The site on this thioesterase domain-containing protein, from an unclassified Rhodobacter, poses a mixed chemical problem. Helix, strand and loop lie side by side, and nonpolar side chains are interspersed with polar and charged ones. A binder must cover the nonpolar surface while giving partners to the polar groups it shields from water.

Target sequence: MAGIVYYANYLKFIERARSAFVRNLGIDQNDLRKRHGTIFAVRKVVADYLKPAIFEDQLTVVTSPQSVTSARLILNQDVMRRDMLLFRAEVTLVYLSPSGRPLRLPSAVLAAATVGAVKLAGTI

Starting nanobody (VHH): EVQLVESGGGLVQAGDSLRLSCTASGRLFNNNYRAWFRQAPGKEREFVSVIKWSDGSTDYADSVRGRFSISADSAKNTVYLQMNSLKPEDTAVYYCAVAFYVYRLSGFSAQFVHHWGQGTQVTVSS

Structure prediction before any mutation:
Amino acid sequence: MAGIVYYANYLKFIERARSAFVRNLGIDQNDLRKRHGTIFAVRKVVADYLKPAIFEDQLTVVTSPQSVTSARLILNQDVMRRDMLLFRAEVTLVYLSPSGRPLRLPSAVLAAATVGAVKLAGTI
Amino acid sequence: EVQLVESGGGLVQAGDSLRLSCTASGRLFNNNYRAWFRQAPGKEREFVSVIKWSDGSTDYADSVRGRFSISADSAKNTVYLQMNSLKPEDTAVYYCAVAFYVYRLSGFSAQFVHHWGQGTQVTVSS
């Protein structure tokens, strides 16, 4: 009530950041849905609520690949106020057919996600 | 293997200009931002400038705004830092950096960086 961000707002905020991240990889999710009926779906979120954000905070989200396999992309998403970490999530993405069947990740995603920092499962 | 190689540093006099280059070799995904940081002796590494690779938008630390200009040549996988009106306070080792994707960037931080170059020395004498 005193200007603290409601917990569900963190999840909405990182979802927006995740959509922007995927687009920045060159993946047009709307085009994939229209042409193939496929979607990226969140299979799991593990979240740490470390510090409250307040209304009017200038927040950023750092999205980094934590691990990638042929079937799953695990992302770390940090919500920051400048250099202060407020919220951290580990998000597991899968790629689904129109019938909801798991598919291999698109090759562009696999290639783009494997450089820059693959971390094995969360010791942090 | 990815390498960031800075070049163009040197000794110049106050008021001079200098242009730094940073060329990436190897396969560099997550090249969302290319940035310059600097570190003066006895000080922490500080942000200088950043360019977003996808659209060319830029930002600068207040201490260099109006004097420094960052640009990119995507064909050469190279970014440049044009440094004009150099001051002795600009003396530092300058580092090229590549950063993770940042949504709603409000201030660029070393915490976003996942790969650093080796650095190039810039010395500005009075």
């Amino acid at each position: 009530m005193a200007g603290i961000v409601y917990y569900a707002n963190y999840l909405k905020f990182i979802e927006r950041a995740r959509s922007a991240f995927v687009r920045n990889l060159g993946i047009d999710q709307n085009d994939l849905r229209k042409r193939h009926g496929t979607i990226f779906a969140v299979r799991k979120v593990v979240a740490d609520y470390l510090k409250p954000a307040i209304f009017e905070d200038q927040l950023t989200v750092v999205t980094s690949p934590q691990s990638v396999t042929s079937a799953r992309l695990i992302l770390n998403q940090d919500v920051m106020r400048r250099d202060m970490l407020l919220f951290r999530a580990e998000v597991t993405l899968v790629y689904l057919s129109p019938s909801g069947r798991p598919l291999r990740l698109p090759s562009a995603v696999l290639a783009a996600a494997t450089v820059g920092a693959v971390k094995l499962a969360g010791t942090i | 293997e990815v390498q960031l190689v800075e070049s163009g540093g040197g000794l110049v006099q106050a008021g001079d200009s200098l242009r730094l280059s940073c060329t990436a070799s190897g396969r560099l995904f997550n090249n969302n931002y290319r940035a310059w940081f600097r570190q003066a002796p006895g000080k922490e590494r500080e942000f200088v400038s950043v360019i977003k690779w996808s659209d060319g938008s830029t930002d600068y630390a207040d201490s260099v705004r109006g004097r420094f200009s960052i640009s990119a040549d995507s064909a050469k996988n190279t970014v440049y830092l044009q440094m004009n009106s150099l001051k002795p306070e600009d003396t530092a080792v300058y580092y090229c950096a590549v950063a993770f994707y940042v949504y709603r960037l409000s201030g660029f931080s070393a915490q976003f960086v996942h790969h650093w170059g080796q650095g190039t020395q810039v010395t500005v004498s009075s």

All structures and changes in binding described here were predicted by computation, not measured. Residues are numbered sequentially along each chain, not by an antibody scheme. The starting design met the target through its CDR3 loop, and each variant was built on, and compared with, the best design so far.

## Variant 1: F112->Y

F112->Y in CDR3 gave a predicted gain and was kept. Both rings rested on target V62, and a hydrogen bond appeared elsewhere, between binder S54 and target N24. The new hydroxyl had no evident partner, so local contacts did not explain the gain.

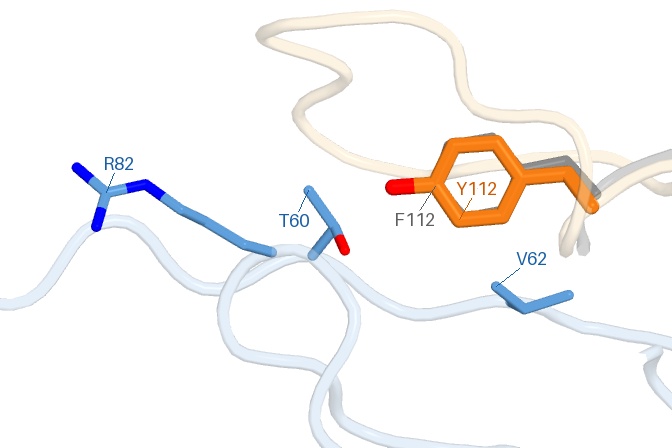
F112->Y near target T60, V62 and R82, with the old side chain gray, the new one orange and target residues blue. Dashes in these pictures mark polar contacts in a single prediction; only those that persist from model to model count as bonds in the text.

## Variant 2: Y101->D + S109->R + A110->G

Y101->D + S109->R + A110->G, all in CDR3, underperformed badly in silico, with no reliable pose. Binder Y101 had covered target A20, F21 and N24, binder S109 had hydrogen-bonded to target D83, and binder A110 had made no steady contact. A carboxylate probably suits that largely nonpolar helix patch poorly, but no single mutation could be blamed.

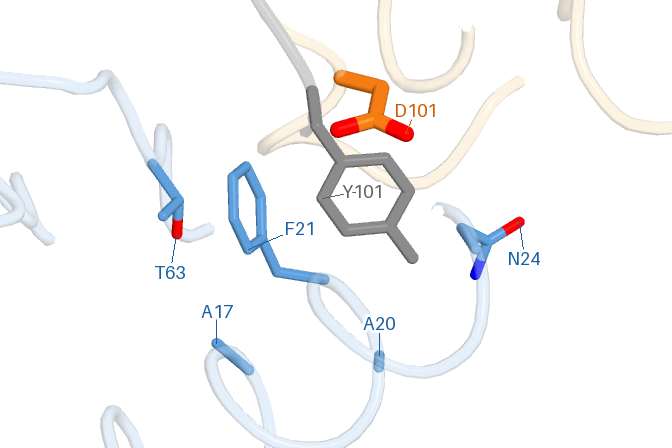
Y101->D laid onto the earlier pose, near target A20, F21 and N24.

## Variant 3: Y112->L

Y112->L was predicted to destabilize the complex severely. Tyrosine had lain against target V62, whereas the leucine variant could not be placed with confidence. Hydrophobicity alone seemed no substitute for a flat ring.

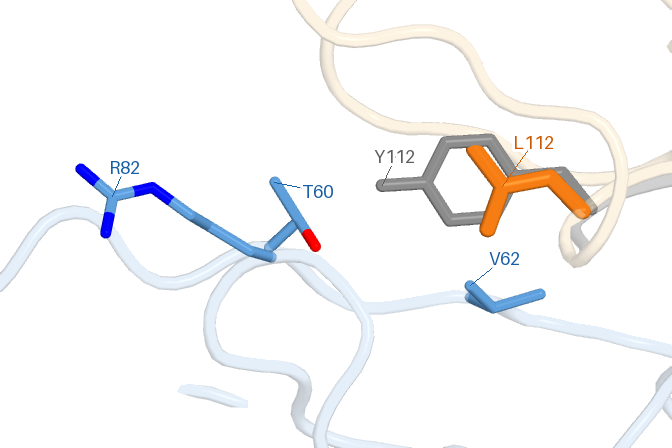
Y112->L laid onto the earlier pose, near target T60, V62 and R82.

## Variant 4: R104->T

R104->T in CDR3 brought a large predicted loss. Arginine had leaned on target F13, and with threonine the binding mode became uncertain. A short, branched side chain may have lacked the necessary reach.

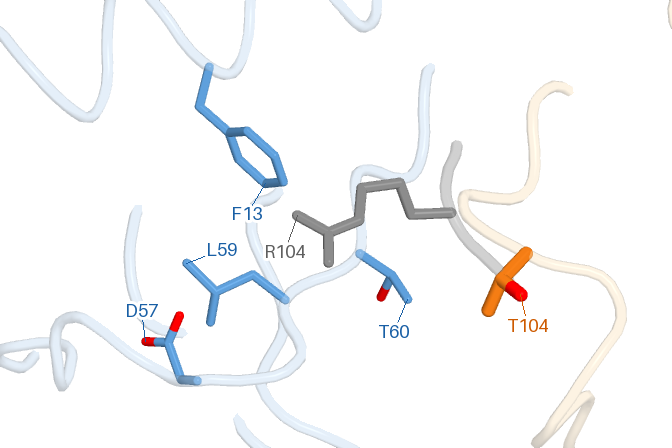
R104->T laid onto the earlier pose, near target F13, D57, L59 and T60.

## Variant 5: Q111->R

With Q111->R in CDR3, the modelled interaction got stronger, and the mutation was carried forward. Arginine preserved glutamine's packing against target D83 and its hydrogen bond to that residue's backbone, and also reached target M80. Its length probably helped, as may its positive charge beside an aspartate.

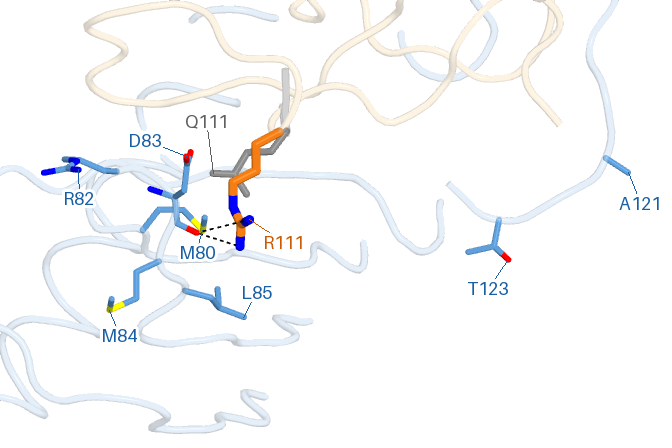
Q111->R near target M80, R82 and D83.

## Variant 6: R111->N

R111->N underperformed in silico. Asparagine retained both interactions with target D83 but lost target M80, consistent with a need for length. Elsewhere, binder N31 left target L25, and binder K52 lost its hydrogen bond to target N24.

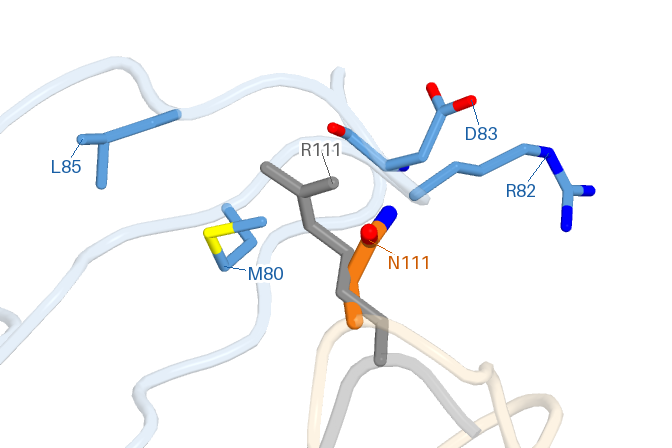
R111->N near target M80, R82 and D83.

## Variant 7: Y101->L

Y101->L made the modelled interaction much weaker, leaving no dependable pose. Tyrosine had spanned target A20, F21 and N24, hydrogen-bonded to that asparagine, and paired its backbone with that of target T63. Leucine, lacking both ring and hydroxyl, presumably could not bridge helix and strand in this way.

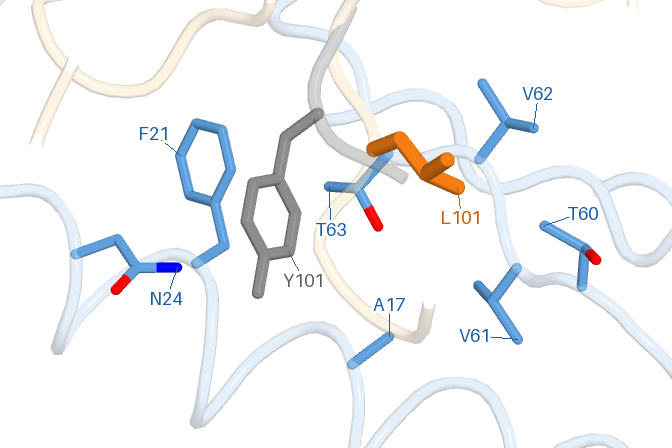
Y101->L near target F21, N24 and T63.

## Variant 8: H114->I

H114->I in CDR3 caused a large predicted loss, and the binder's placement became doubtful. Histidine had made no steady target contact, so the contacts offered no explanation. It may have supported the loop's shape.

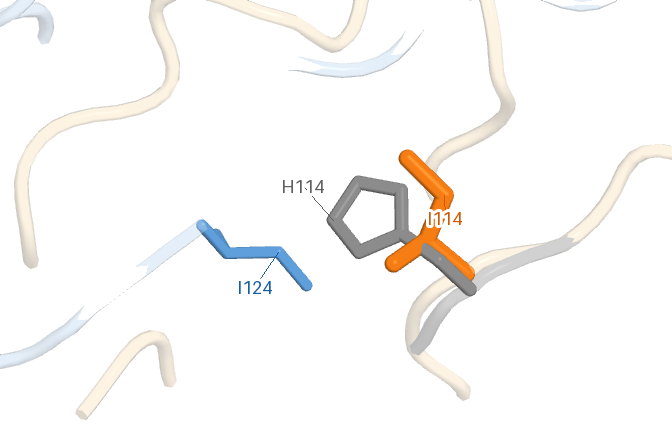
H114->I laid onto the earlier pose, with target I124.

## Variant 9: R111->G

R111->G was predicted to destabilize the complex. Glycine hydrogen-bonded to target D83 through its own backbone, but the packing against target M80 and D83 disappeared. The pose shifted and binder N31 lost target L25, suggesting that arginine had helped to seat the binder.

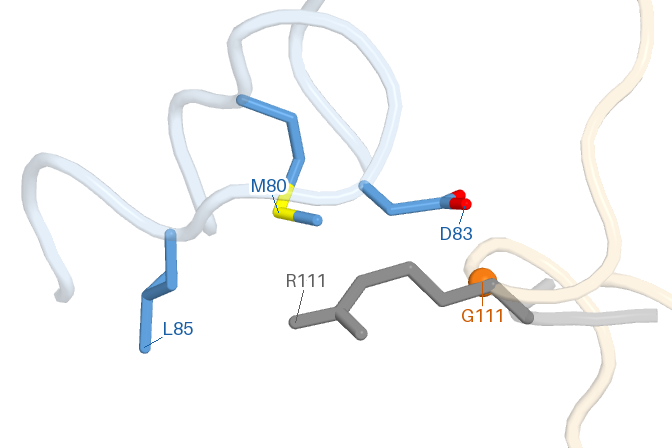
R111->G near target M80, D83 and L85.

## Variant 10: Y112->L

Y112->L, now in a binder carrying R111, again underperformed by a wide margin in silico. Leucine only grazed target V62, where tyrosine had packed. Binder V102 gained contact with that valine, but binder F100 lost it, and binder R111 lost its hydrogen bond to the target D83 backbone. The ring thus seemed to position neighbouring residues as well.

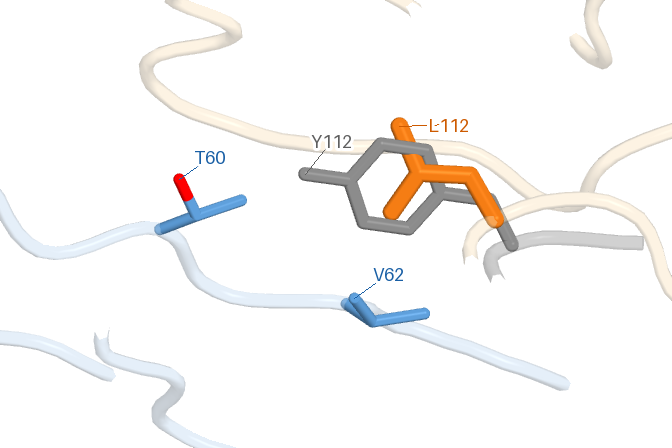
Y112->L near target T60 and V62.

## Variant 11: G26->L

After G26->L in CDR1, the modelled interaction got far weaker, and no trustworthy pose emerged. Glycine had merely brushed target V115 and V118. Leucine may have crowded that loop, or disfavoured a backbone conformation open to glycine.

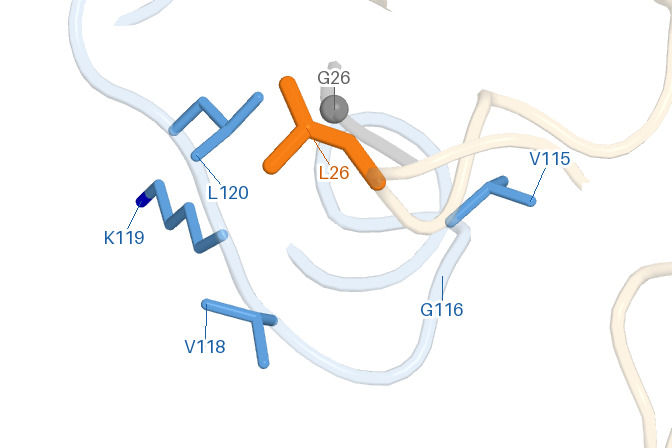
G26->L laid onto the earlier pose, near target V115 and V118.

## Variant 12: Y112->M

Y112->M produced a large predicted loss. Methionine skimmed target T60, V62 and R82 without reproducing tyrosine's packing, and binder F100 lost target V62. Like leucine, this flexible chain pointed to a preference for aromatic shape here.

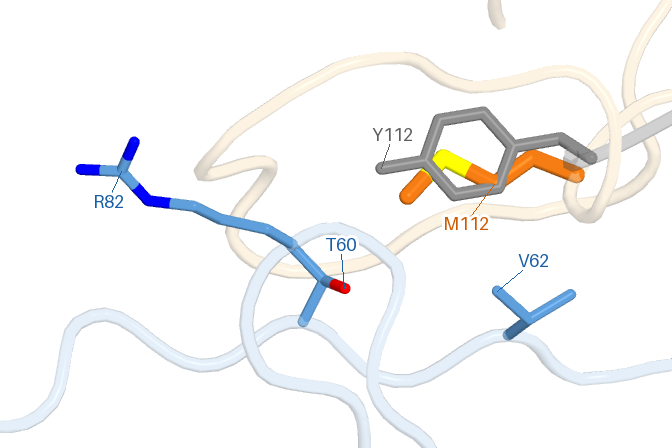
Y112->M near target T60, V62 and R82.

## Variant 13: Y101->R

Y101->R weakened the modelled interaction. In a different pose, arginine lay on target V62 and hydrogen-bonded through its backbone to target R88. These contacts apparently did not make up for those tyrosine had made with the target helix and the backbone of target T63.

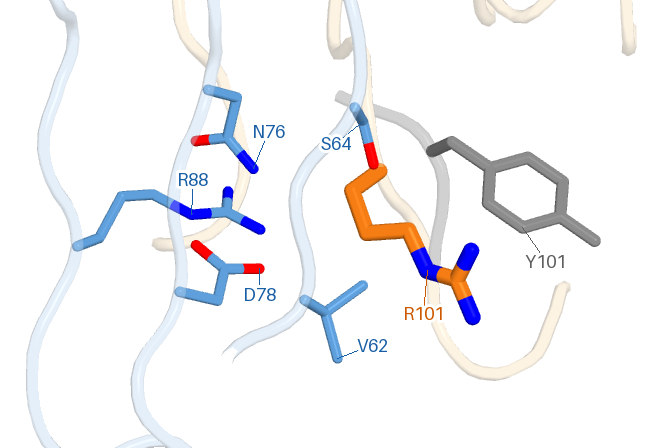
Y101->R with the old binder laid onto the new pose, near target V62, S64 and R88.

## Variant 14: N30->A + S54->T + L105->F

N30->A + S54->T + L105->F, in CDR1, CDR2 and CDR3 respectively, outperformed the best design so far in silico, and all were kept. Their own contacts were marginal: binder A30 still brushed target L25 but no longer V115, binder T54 brushed target N24 as serine had, and binder F105 just reached target T60, where leucine had made no steady contact.

The larger changes lay elsewhere. Binder R104 gained a backbone hydrogen bond to target T60, and binder Y112 spread onto target T60 and M80, while binder F100 and V102 lost target V62 and T60, respectively. CDR3 may have settled more favourably, but no one mutation could be credited.

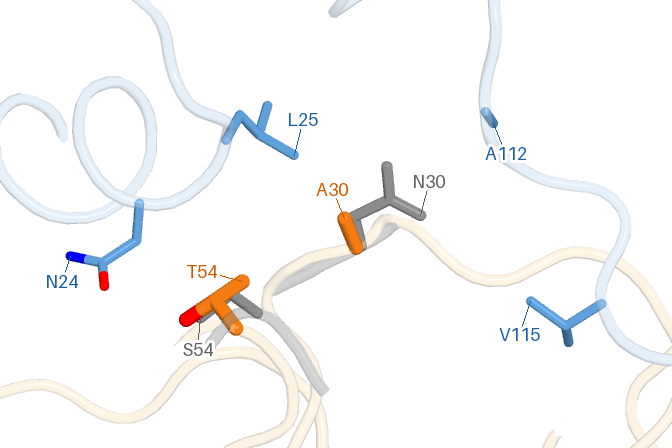
N30->A + S54->T near target N24, L25 and V115.

## Variant 15: T54->D

T54->D gave a predicted loss. Aspartate, like threonine, hardly touched target N24, and it also grazed target K119. Meanwhile, binder L28 lost target V115, and binder F29 lost target V68 and L73. The new charge may have disturbed CDR1 packing indirectly, outweighing any attraction to the lysine.

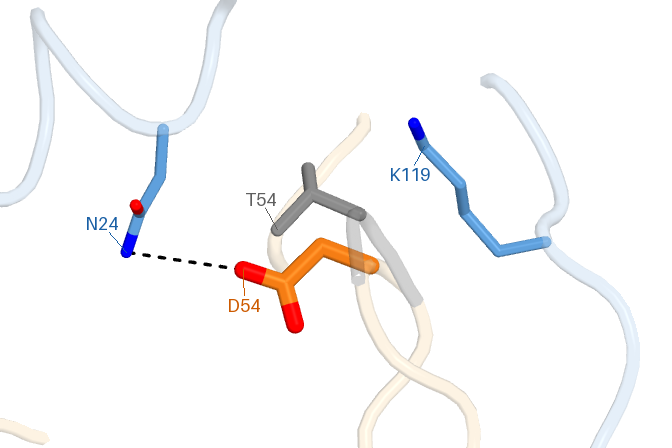
T54->D near target N24 and K119.

## Variant 16: F100->V

F100->V in CDR3 was predicted to destabilize the complex greatly. Phenylalanine had covered target S64 and P65, whereas valine met target T63 and S64, and binder F29 lost target L73. Aromatic rings pack well against proline, and losing that pairing probably mattered.

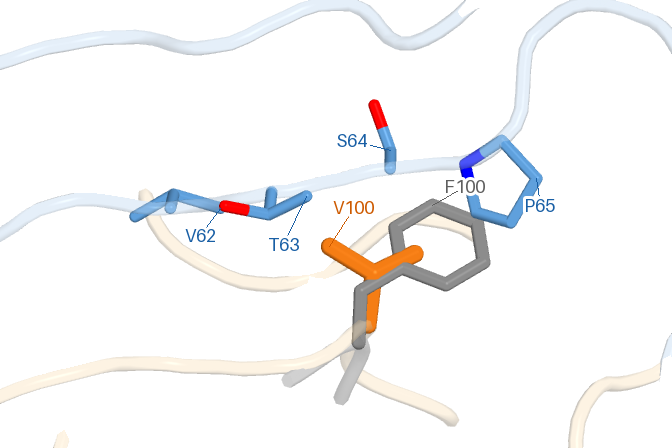
F100->V near target T63, S64 and P65.

## Variant 17: F100->L

F100->L underperformed heavily in silico and yielded no convincing pose. Although larger than valine, leucine apparently could not replace the ring over target S64 and P65 either.

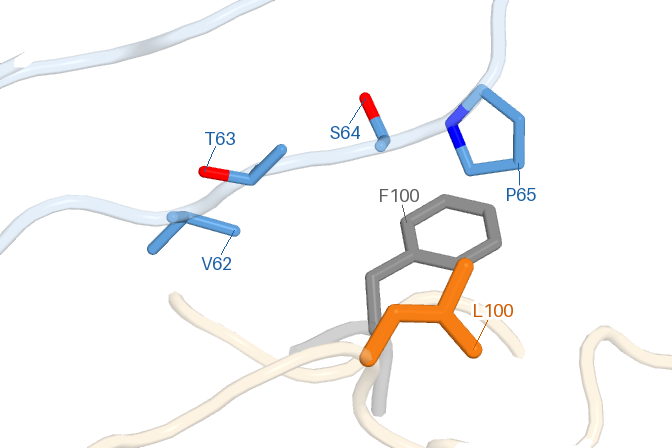
F100->L laid onto the earlier pose, near target S64 and P65.

## Variant 18: Y101->I

Y101->I led to a large predicted loss. The pose shifted, placing isoleucine against target V62, S64, N76 and D78 instead of the helix. Binder L28, K52 and Y103 lost interactions with target V115, N24 and V61, respectively, suggesting that tyrosine had held the wider interface in register.

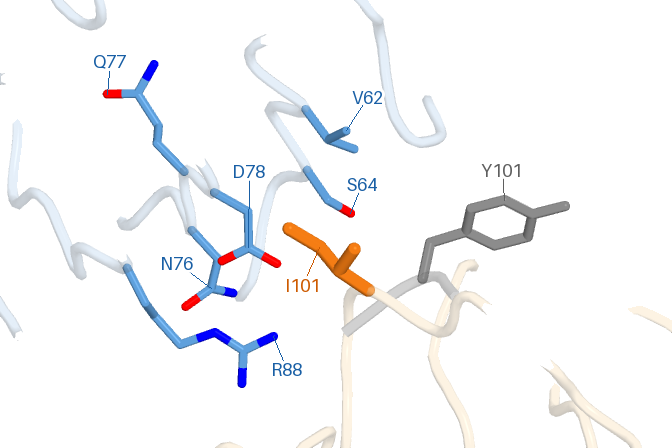
Y101->I with the old binder laid onto the new pose, near target V62, S64, N76 and D78.

## The resulting design

Variant 14 was the best overall and far outperformed the starting design in silico. It carried N30->A + S54->T + L105->F + Q111->R + F112->Y, and its interface was predicted with confidence.

Final sequence: EVQLVESGGGLVQAGDSLRLSCTASGRLFANNYRAWFRQAPGKEREFVSVIKWTDGSTDYADSVRGRFSISADSAKNTVYLQMNSLKPEDTAVYYCAVAFYVYRFSGFSARYVHHWGQGTQVTVSS

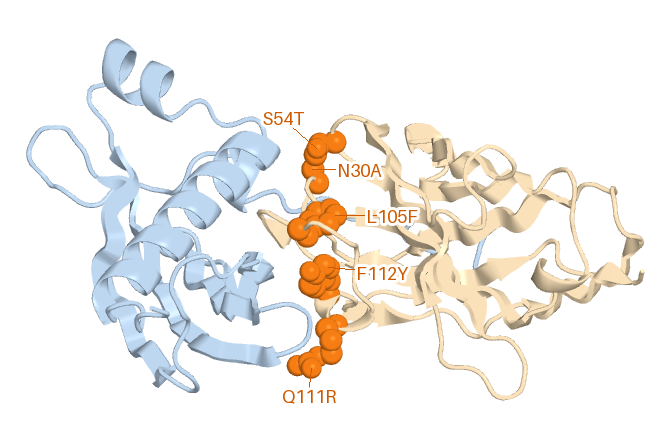
The final complex, with the target pale blue, the binder pale orange and side chains that differ from the start as orange spheres.

## What this target wants

The predictions favored an aromatic CDR3 laid between the target's helix and strand. Binder Y101 and Y103 paired their backbones with target T63 and V61 while packing against the helix. Tyrosine at binder position 101 and phenylalanine at 100 surpassed every replacement tried. Binder position 112 called for a ring over target V62, with tyrosine preferred to phenylalanine.

Around this core, the predictions favored a long arginine at binder position 111, reaching target M80 and D83. Arginine was also preferred to threonine at binder position 104, although it ended up near the like charge of target R16. Binder S109 and K52 hydrogen-bonded to target D83 and N24, respectively, and CDR1 residues L28, F29 and N31 covered mostly nonpolar surface. Like binder V102 and Y103, these were never mutated alone, so their importance is inferred from contacts.

The models argued against aliphatic replacements for the binder's rings at 100, 101 and 112, a charged residue at 101, short side chains at 111 and aspartate at 54. They also disfavored leucine at 26 and isoleucine at 114, a reminder that a residue with little target contact is not necessarily free to change.